User: The target is the IreB family regulatory phosphoprotein from Tumebacillus: MSNLDKTMIFRLDQESELLNEIITSVVPALREQGYDAARQLAGFIVTGESNYITSANNARATMAKMDRLLAVEQILNDYFKLKGL
The starting antibody Fv, numbered sequentially along each chain, is: VH: QVQLPESGPRLVKPSETLSLTCSVSGESISNSSYSWTWIRQHPGKGLEWIGNIYYDGETFYSPSLKTRLTISIDTSKNQFYLRLNSATAADTAVYYCARPKLLVLGSPHLPPLEVVWGQGTTVTVSS VL: DIVMTQSPLSLPVTPGEPASISCRSSQSIYNEDVGSRLDWYLQKPGQSPQLLIYLASNRASGVPDRFSGSGSGTYFTLKISRVEAEDVGVYYCMQSLKGTSTFGQGTKVEIK

This is the structural model for those sequences.
């Protein structure tokens, strides 16, 4: 395994952990404010517009760290595993 | 049409656990657009919000009840539950389950919100 | 805990006349994204409560336009422009600022 391959695997592992941390902190923040968390996160992922995310609990700043393409890829891969794909 | 019948013992002895079930019919409890809520009404007094749960098990509890309170969900049975430990006469009330629609940001044309309520069940805590 | 205080607690009314109920919170319930997290409920005799107003001023589905809400921050008002006999019951305000909720004590509206 090349050094470049090891670096990319490490980045993907760290990005996956960051995504989980972002979602697990932002979902409660959206729910604390009474919002439909899945609807709001989907709106942000599709558009990049921060107004889908509550300003409370630093949630917008947390979401700004997220790579939206990588987040969608991870979500799709998890769904594929659920369906046995 | 969504219905939320409450069920459980109508009489609970002091110090025992008050346990109730809300059975959801007409829709899936695994819907991320709602929270699943317990509210009670004391005799001759008003409403008290107890807490809620989301389909994935996340809960929010009233601070005054938090130390005695557990709300849980079983999505396979389409039910959510209330457990209130160490019951006292002050826990005598009509208990309601409710399903509020969650808010959505970023859209200028949100539909009006709604809350669906159960019929309520009376629980008496006495010796 | 955010305390919600309603006034009056008992409100006798004459059909056709206006009615007004106030609700005060012990601290601001203003949210910068949506405004004040204040809802109004009506519990008619023998019924479960029903949502009337959400976010201080928005009517819920099926609520007649004779009901209106106003206020911001710590002081809120529910108005009924022309009371009808079917409007009797107990009115509650509720705050939902921080993931938990608190009701006011209720205002009993009845025909005098």
């Amino acid at each position: 395994m090349s050094n470049l391959d090891k670096t990319m695997i490490f980045r993907l592992d760290q990005e996956s952990e960051l995504l989980n941390e972002i979602i697990t902190s932002v979902v409660p923040a959206l729910r604390e404010q009474g919002y439909d968390a899945a609807r709001q996160l989907a709106g942000f992922i599709v558009t990049g517009e921060s107004n889908y995310i509550t300003s409370a609990n630093n949630a917008r700043a947390t979401m700004a760290k997220m790579d939206r393409l990588l987040a969608v890829e991870q979500i799709l891969n998890d769904y594929f595993k659920l369906k046995g794909l | 049409q969504v219905q939320l019948p409450e069920s459980g013992p109508r009489l609970v002895k002091p110090s025992e656990t008050l346990s109730l079930t809300c059975s959801v019919s007409g829709e899936s409890i695994s819907n991320s657009s709602y929270s699943w809520t317990w509210i009670r009404q004391h005799p001759g007094k008003g409403l008290e919000w107890i807490g809620n749960i989301y389909y994935d098990g996340e809960t929010f509890y009233s601070p005054s009840l938090k130390t005695r309170l557990t709300i849980s969900i079983d999505t396979s049975k389409n039910q959510f539950y209330l457990r209130l430990n160490s019951a006292t006469a002050a826990d005598t009330a009509v208990y309601y389950c409710a399903r509020p629609k969650l808010l959505v940001l970023g859209s200028p044309h949100l539909p009006p919100l709604e809350v669906v309520w159960g019929q309520g069940t009376t629980v008496t805590v006495s010796s | 805990d955010i305390v919600m205080t309603q006034s009056p607690l008992s409100l006798p009314v004459t059909p056709g006349e206006p009615a007004s109920i106030s609700c005060r919170s012990s601290q601001s319930i203003y949210n910068e994204d949506v405004g004040s997290r204040l809802d109004w409920y009506l519990q008619k005799p023998g019924q479960s409560p029903q949502l009337l107003i959400y976010l201080a001023s928005n009517r819920a589905s099926g609520v007649p336009d004779r009901f209106s809400g106003s206020g911001s921050g710590t002081y809120f008002t529910l108005k009924i422009s022309r009371v009808e006999a079917e409007d009797v019951g107990v009115y509650y305000c509720m705050q939902s600022l921080k993931g938990t909720s608190t009701f006011g004590q209720g205002t009993k509206v009845e025909i005098k």

Advisor: Every structure and binding effect discussed here is computed rather than measured.

User: Do heavy-chain L102W, L103D, L105F and G106P together make a better binder?

Advisor: No, the predicted binder is far poorer. In the starting CDR-H3, L102, L103 and L105 all pack against target Y35, with backbone hydrogen bonds from L103 to target G34 and D36 and from L105 to target Q40. The variant has no reliable pose. Added bulk and charge may disrupt this close fit.

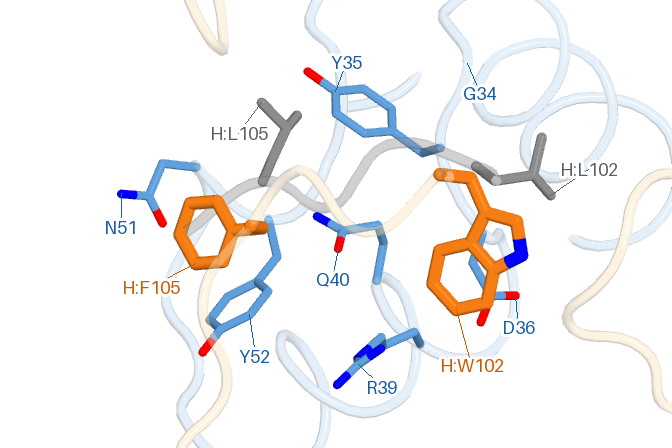
Heavy-chain L105F and L102W near target Y35, D36 and Q40, with old side chains gray, new ones orange and target residues blue. These views use one predicted model apiece and draw its polar contacts as dashes; only those that persist from model to model count as bonds in the text.

User: Is the effect of heavy-chain G106P alone positive, negative or null?

Advisor: Positive, in the prediction. Glycine only grazes target N51 and Y52, whereas proline packs against Y52. Its ring probably supplies a nonpolar surface while stiffening CDR-H3. This variant becomes the parent sequence.

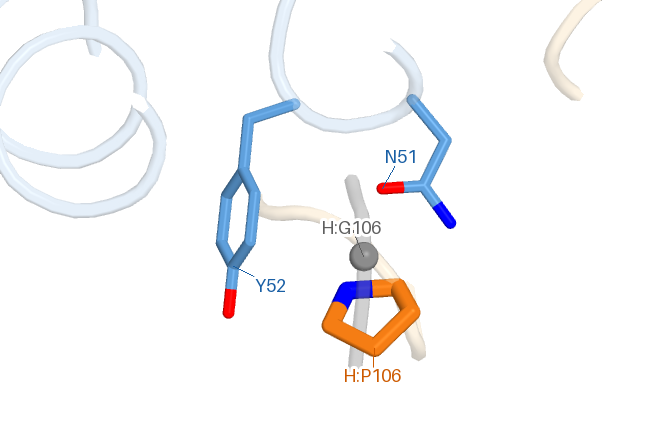
Heavy-chain G106P beside target N51 and Y52.

User: Where do heavy-chain L102V, L105Y and P106I with light-chain G99N land relative to the parent sequence?

Advisor: Below it in predicted binding. The heavy-chain substitutions alter residues that pack on target Y35, D36 and Y52, while G99, in CDR-L3, has a backbone hydrogen bond to target E32. No dependable pose emerges, so the cause is unresolved.

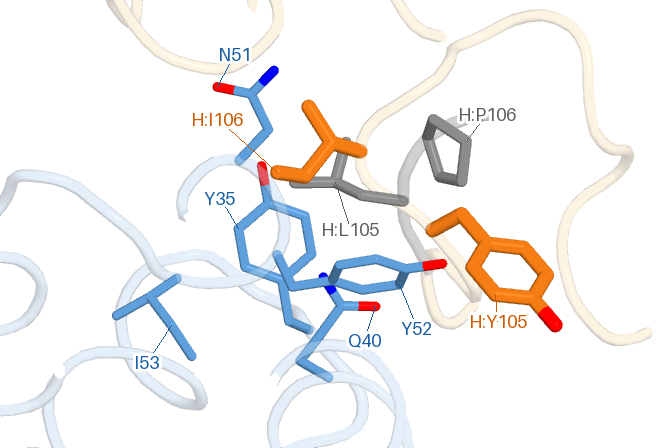
Heavy-chain L105Y and P106I near target Y35, Q40 and Y52.

User: Is binding increased, decreased or unchanged by heavy-chain L110Q?

Advisor: Predicted binding is essentially unchanged. Neither leucine nor glutamine at this CDR-H3 position touches the target consistently, which may explain the tolerance. The parent sequence keeps leucine.

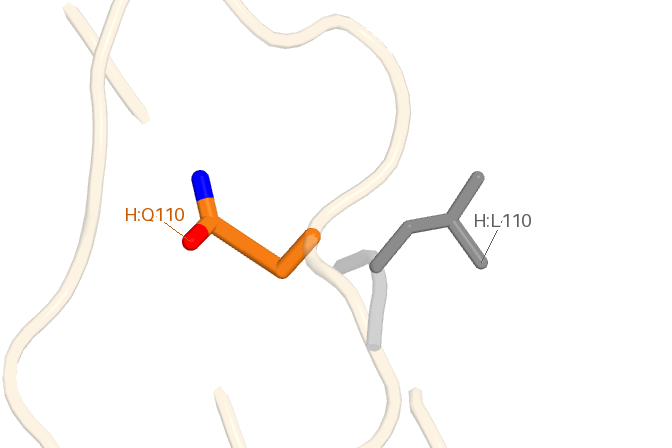
Heavy-chain L110Q, with no target residue close enough to draw.

User: Does combining heavy-chain S35A and L110Q with light-chain N31D and T100R give a better binder?

Advisor: Yes, a far better one is predicted. Light-chain N31, in CDR-L1, hydrogen-bonds to target Q33, while D31 merely brushes Q33 and Y35. The other substituted positions make no lasting target contact before or after.

Elsewhere, heavy-chain Y54 gains a hydrogen bond to the target R31 backbone, heavy-chain L105 packs on target Y52, and light-chain R37 hydrogen-bonds to target Y35. Heavy-chain L103 loses its packing on target G34. The benefit may be indirect, through loop positioning, and no single substitution can be credited. All four enter the parent sequence.

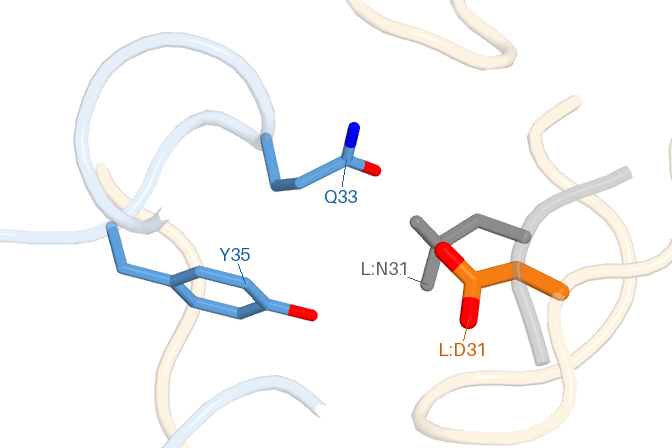
Light-chain N31D beside target Q33 and Y35.

User: What effect do heavy-chain Y54Q and L102I with light-chain V34W and R37F have on affinity?

Advisor: A strongly negative one, as modelled. In the parent sequence, heavy-chain Y54 holds target R31 and L102 packs on target D36, while light-chain V34 and R37 both engage target Y35. The variant's placement is uncertain. Phenylalanine cannot make arginine's side-chain hydrogen bonds, and tryptophan may crowd valine's site.

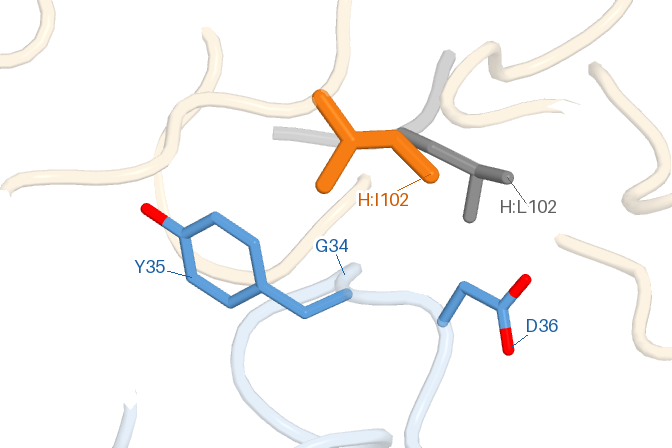
Heavy-chain L102I near target G34, Y35 and D36.

User: Where does a variant with heavy-chain L102F, L103V and L105M and light-chain R37K fall?

Advisor: Far below the parent sequence in predicted binding. Heavy-chain F102 still packs on target D36, and V103 and M105 on Y35. However, position 103 loses its backbone bond to target G34, and position 105 loses target Q40, Y52 and T54. Light-chain K37 bonds to target Q33 but no longer Y35, and heavy-chain Y54 loses its bond to target R31. Shape appears to matter beyond general hydrophobicity or charge.

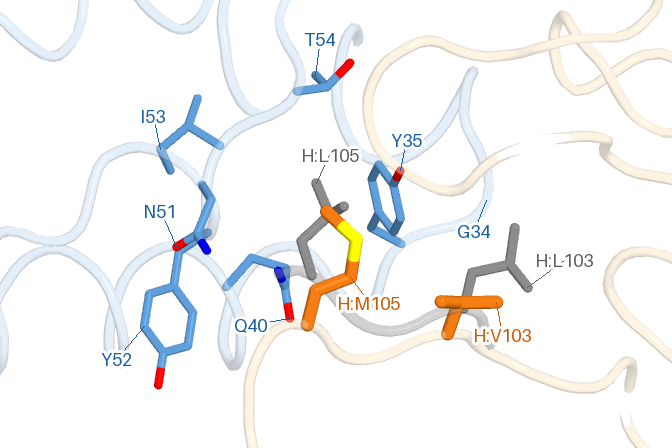
Heavy-chain L105M and L103V near target G34, Y35, Q40 and Y52.

User: How would you classify binding with heavy-chain Y54H, L102N and V104P and light-chain G99S?

Advisor: Greatly decreased, by prediction. Heavy-chain V104 and light-chain G99 have only glancing contacts in the parent sequence, but heavy-chain Y54 and L102 pack on target R31 and D36. Losing that packing, or distorting CDR-H3 with this proline, could contribute, though there is no trustworthy pose to check.

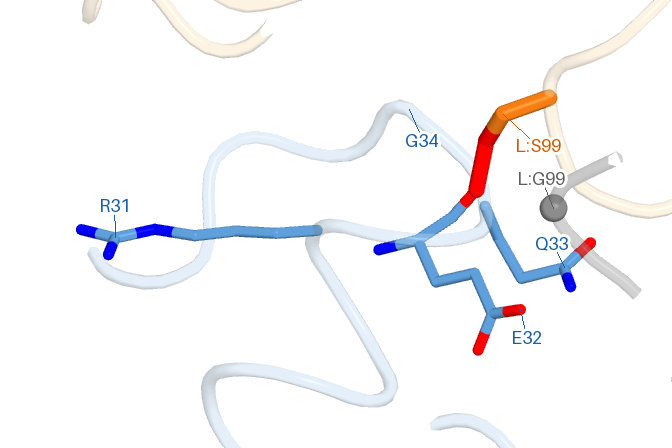
Light-chain G99S near target E32, Q33 and G34.

User: Is the binder better with heavy-chain D56S and L102F and light-chain D31E and R37K?

Advisor: No, it is expected to be much poorer, and the pose shifts. Heavy-chain S56, in CDR-H2, trades the salt bridge with target R31 for a hydrogen bond to target D36, which F102 no longer touches. Light-chain E31 bonds to and packs on target Y35, while K37 loses arginine's hydrogen bonds. Heavy-chain Y54 moves from target R31 to G34 and Y35, E58 leaves target P28, and S33 meets target R39. The new contacts seem a poor exchange for the hold around R31.

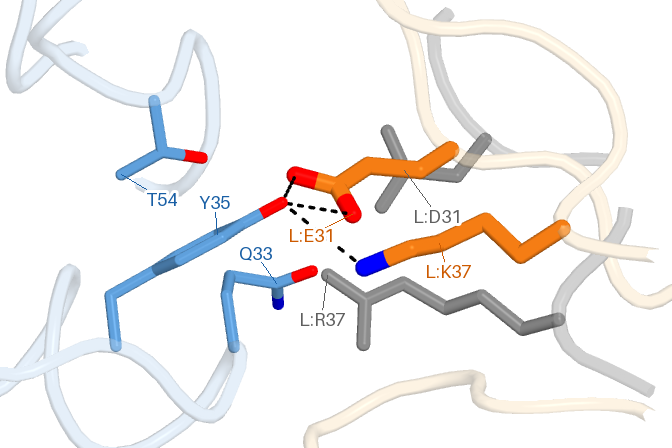
Light-chain D31E and R37K near target Q33, Y35 and T54.

User: Is heavy-chain P106T positive, negative or null for affinity?

Advisor: The computed effect is negative. Proline in the current parent sequence packs on target N51 and Y52, while threonine keeps only Y52. As with glycine, the loop may also miss proline's backbone restraint.

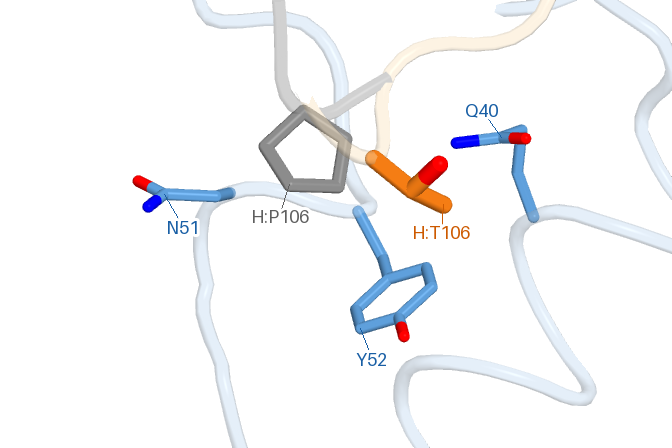
Heavy-chain P106T near target Q40, N51 and Y52.

User: Where does light-chain D33N land?

Advisor: Below the parent sequence in predicted affinity. This CDR-L1 aspartate hydrogen-bonds to target T54 and S55, packs on T54 and forms a salt bridge with target R60. Asparagine, similar in size but neutral, makes only faint contacts, suggesting that the charge matters. Light-chain D31 replaces R37 in bonding to target Y35, and heavy-chain P106 loses its packing on target N51.

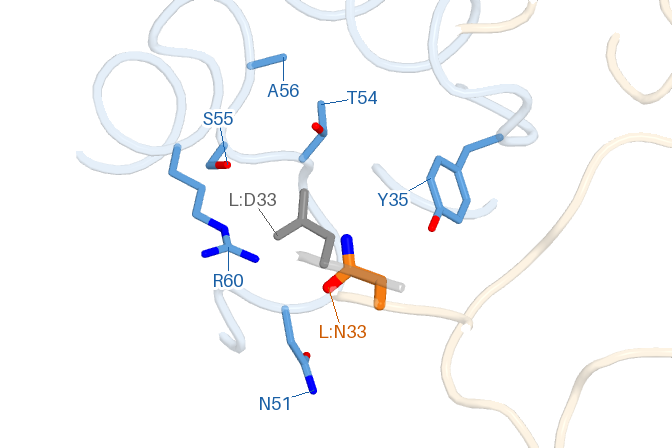
Light-chain D33N near target T54, S55 and R60.

User: Do heavy-chain Y54T, L103I and L105W with light-chain R37F increase binding, decrease it or leave it unchanged?

Advisor: They sharply decrease predicted binding. Heavy-chain Y54 normally engages target R31, and the other three residues all contact target Y35. Changing them together leaves no convincing pose. Tryptophan may be too large for leucine's site among target Y35, Y52 and T54, but that is not tested separately.

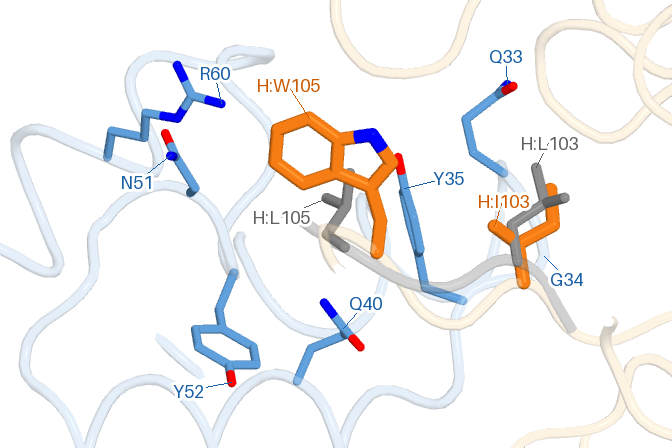
Heavy-chain L105W and L103I near target G34, Y35, Q40 and Y52.

User: Do heavy-chain E58Y, F60R and P108I with light-chain D31N make a better binder?

Advisor: No, the prediction is far poorer. In CDR-H2, Y58 packs on target R31 but gives up glutamate's salt bridge to it and the packing on target P28. Heavy-chain R60 keeps phenylalanine's contact with target E32 but not R31. Heavy-chain position 108 stays out of steady contact and light-chain position 31 remains marginal, while light-chain R37 loses its bond to target Y35. Less favorable charge around target R31 is one plausible contributor.

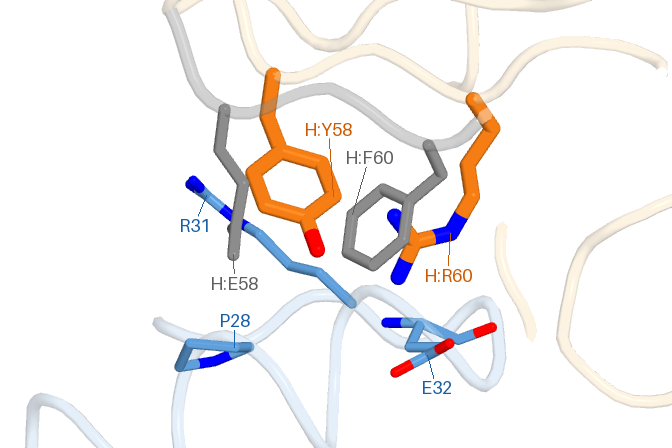
Heavy-chain F60R and E58Y near target P28, R31 and E32.

User: What is the effect of light-chain D33S on affinity?

Advisor: It is predicted to be negative. Serine just skims target Y35, losing aspartate's contacts with target T54, S55 and R60. The surrounding contacts rearrange as they do with asparagine. Both results suggest that a neutral polar group cannot replace this carboxylate.

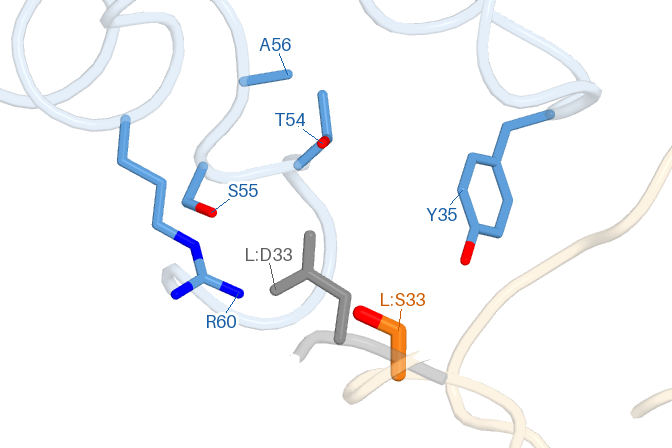
Light-chain D33S near target T54, S55 and R60.

User: Where does heavy-chain F60K stand against the parent sequence?

Advisor: About on par in predicted binding. Phenylalanine packs on target R31 and E32, whereas lysine forms a salt bridge with E32. One interaction may offset the other, and the parent sequence keeps phenylalanine.

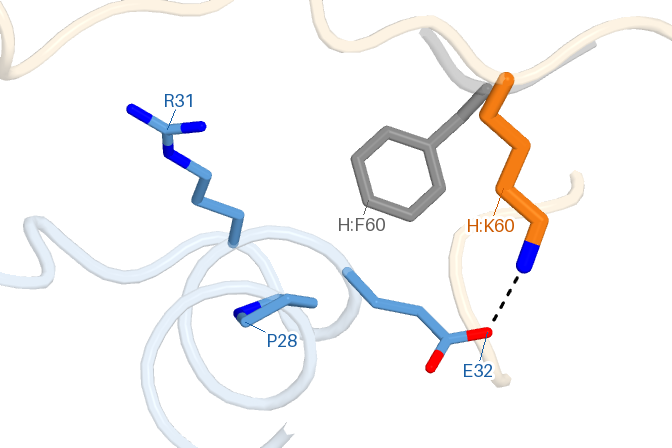
Heavy-chain F60K near target P28, R31 and E32.

User: Which design is best overall, and what does this target want?

Advisor: The best carries heavy-chain S35A, G106P and L110Q with light-chain N31D and T100R. It is predicted to bind far better than the start, with moderate confidence in the modelled interface.

Its sequence is: VH: QVQLPESGPRLVKPSETLSLTCSVSGESISNSSYAWTWIRQHPGKGLEWIGNIYYDGETFYSPSLKTRLTISIDTSKNQFYLRLNSATAADTAVYYCARPKLLVLPSPHQPPLEVVWGQGTTVTVSS VL: DIVMTQSPLSLPVTPGEPASISCRSSQSIYDEDVGSRLDWYLQKPGQSPQLLIYLASNRASGVPDRFSGSGSGTYFTLKISRVEAEDVGVYYCMQSLKGRSTFGQGTKVEIK

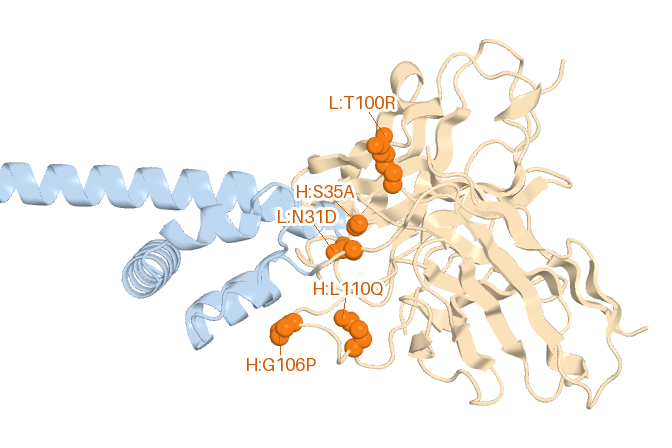
The whole final complex, with the target pale blue, the binder pale orange and side chains that differ from the start as orange spheres.

The clearest predicted preferences, from single substitutions, are proline at heavy-chain 106 against target N51 and Y52, and aspartate at light-chain 33 facing target T54, S55 and R60.

With evidence only from combined changes, the predictions also favor keeping heavy-chain leucines 102, 103 and 105 along target Y35 and D36, with light-chain V34 and R37 also meeting Y35. Around target R31, they favor aromatic heavy-chain Y54 and acidic D56 and E58. Heavy-chain 60 accepts phenylalanine or lysine, and 110 leucine or glutamine.

The predictions argue against neutralizing light-chain D33, replacing heavy-chain P106, or changing several residues that contact target R31 and Y35 at once, even when the substitutions look conservative.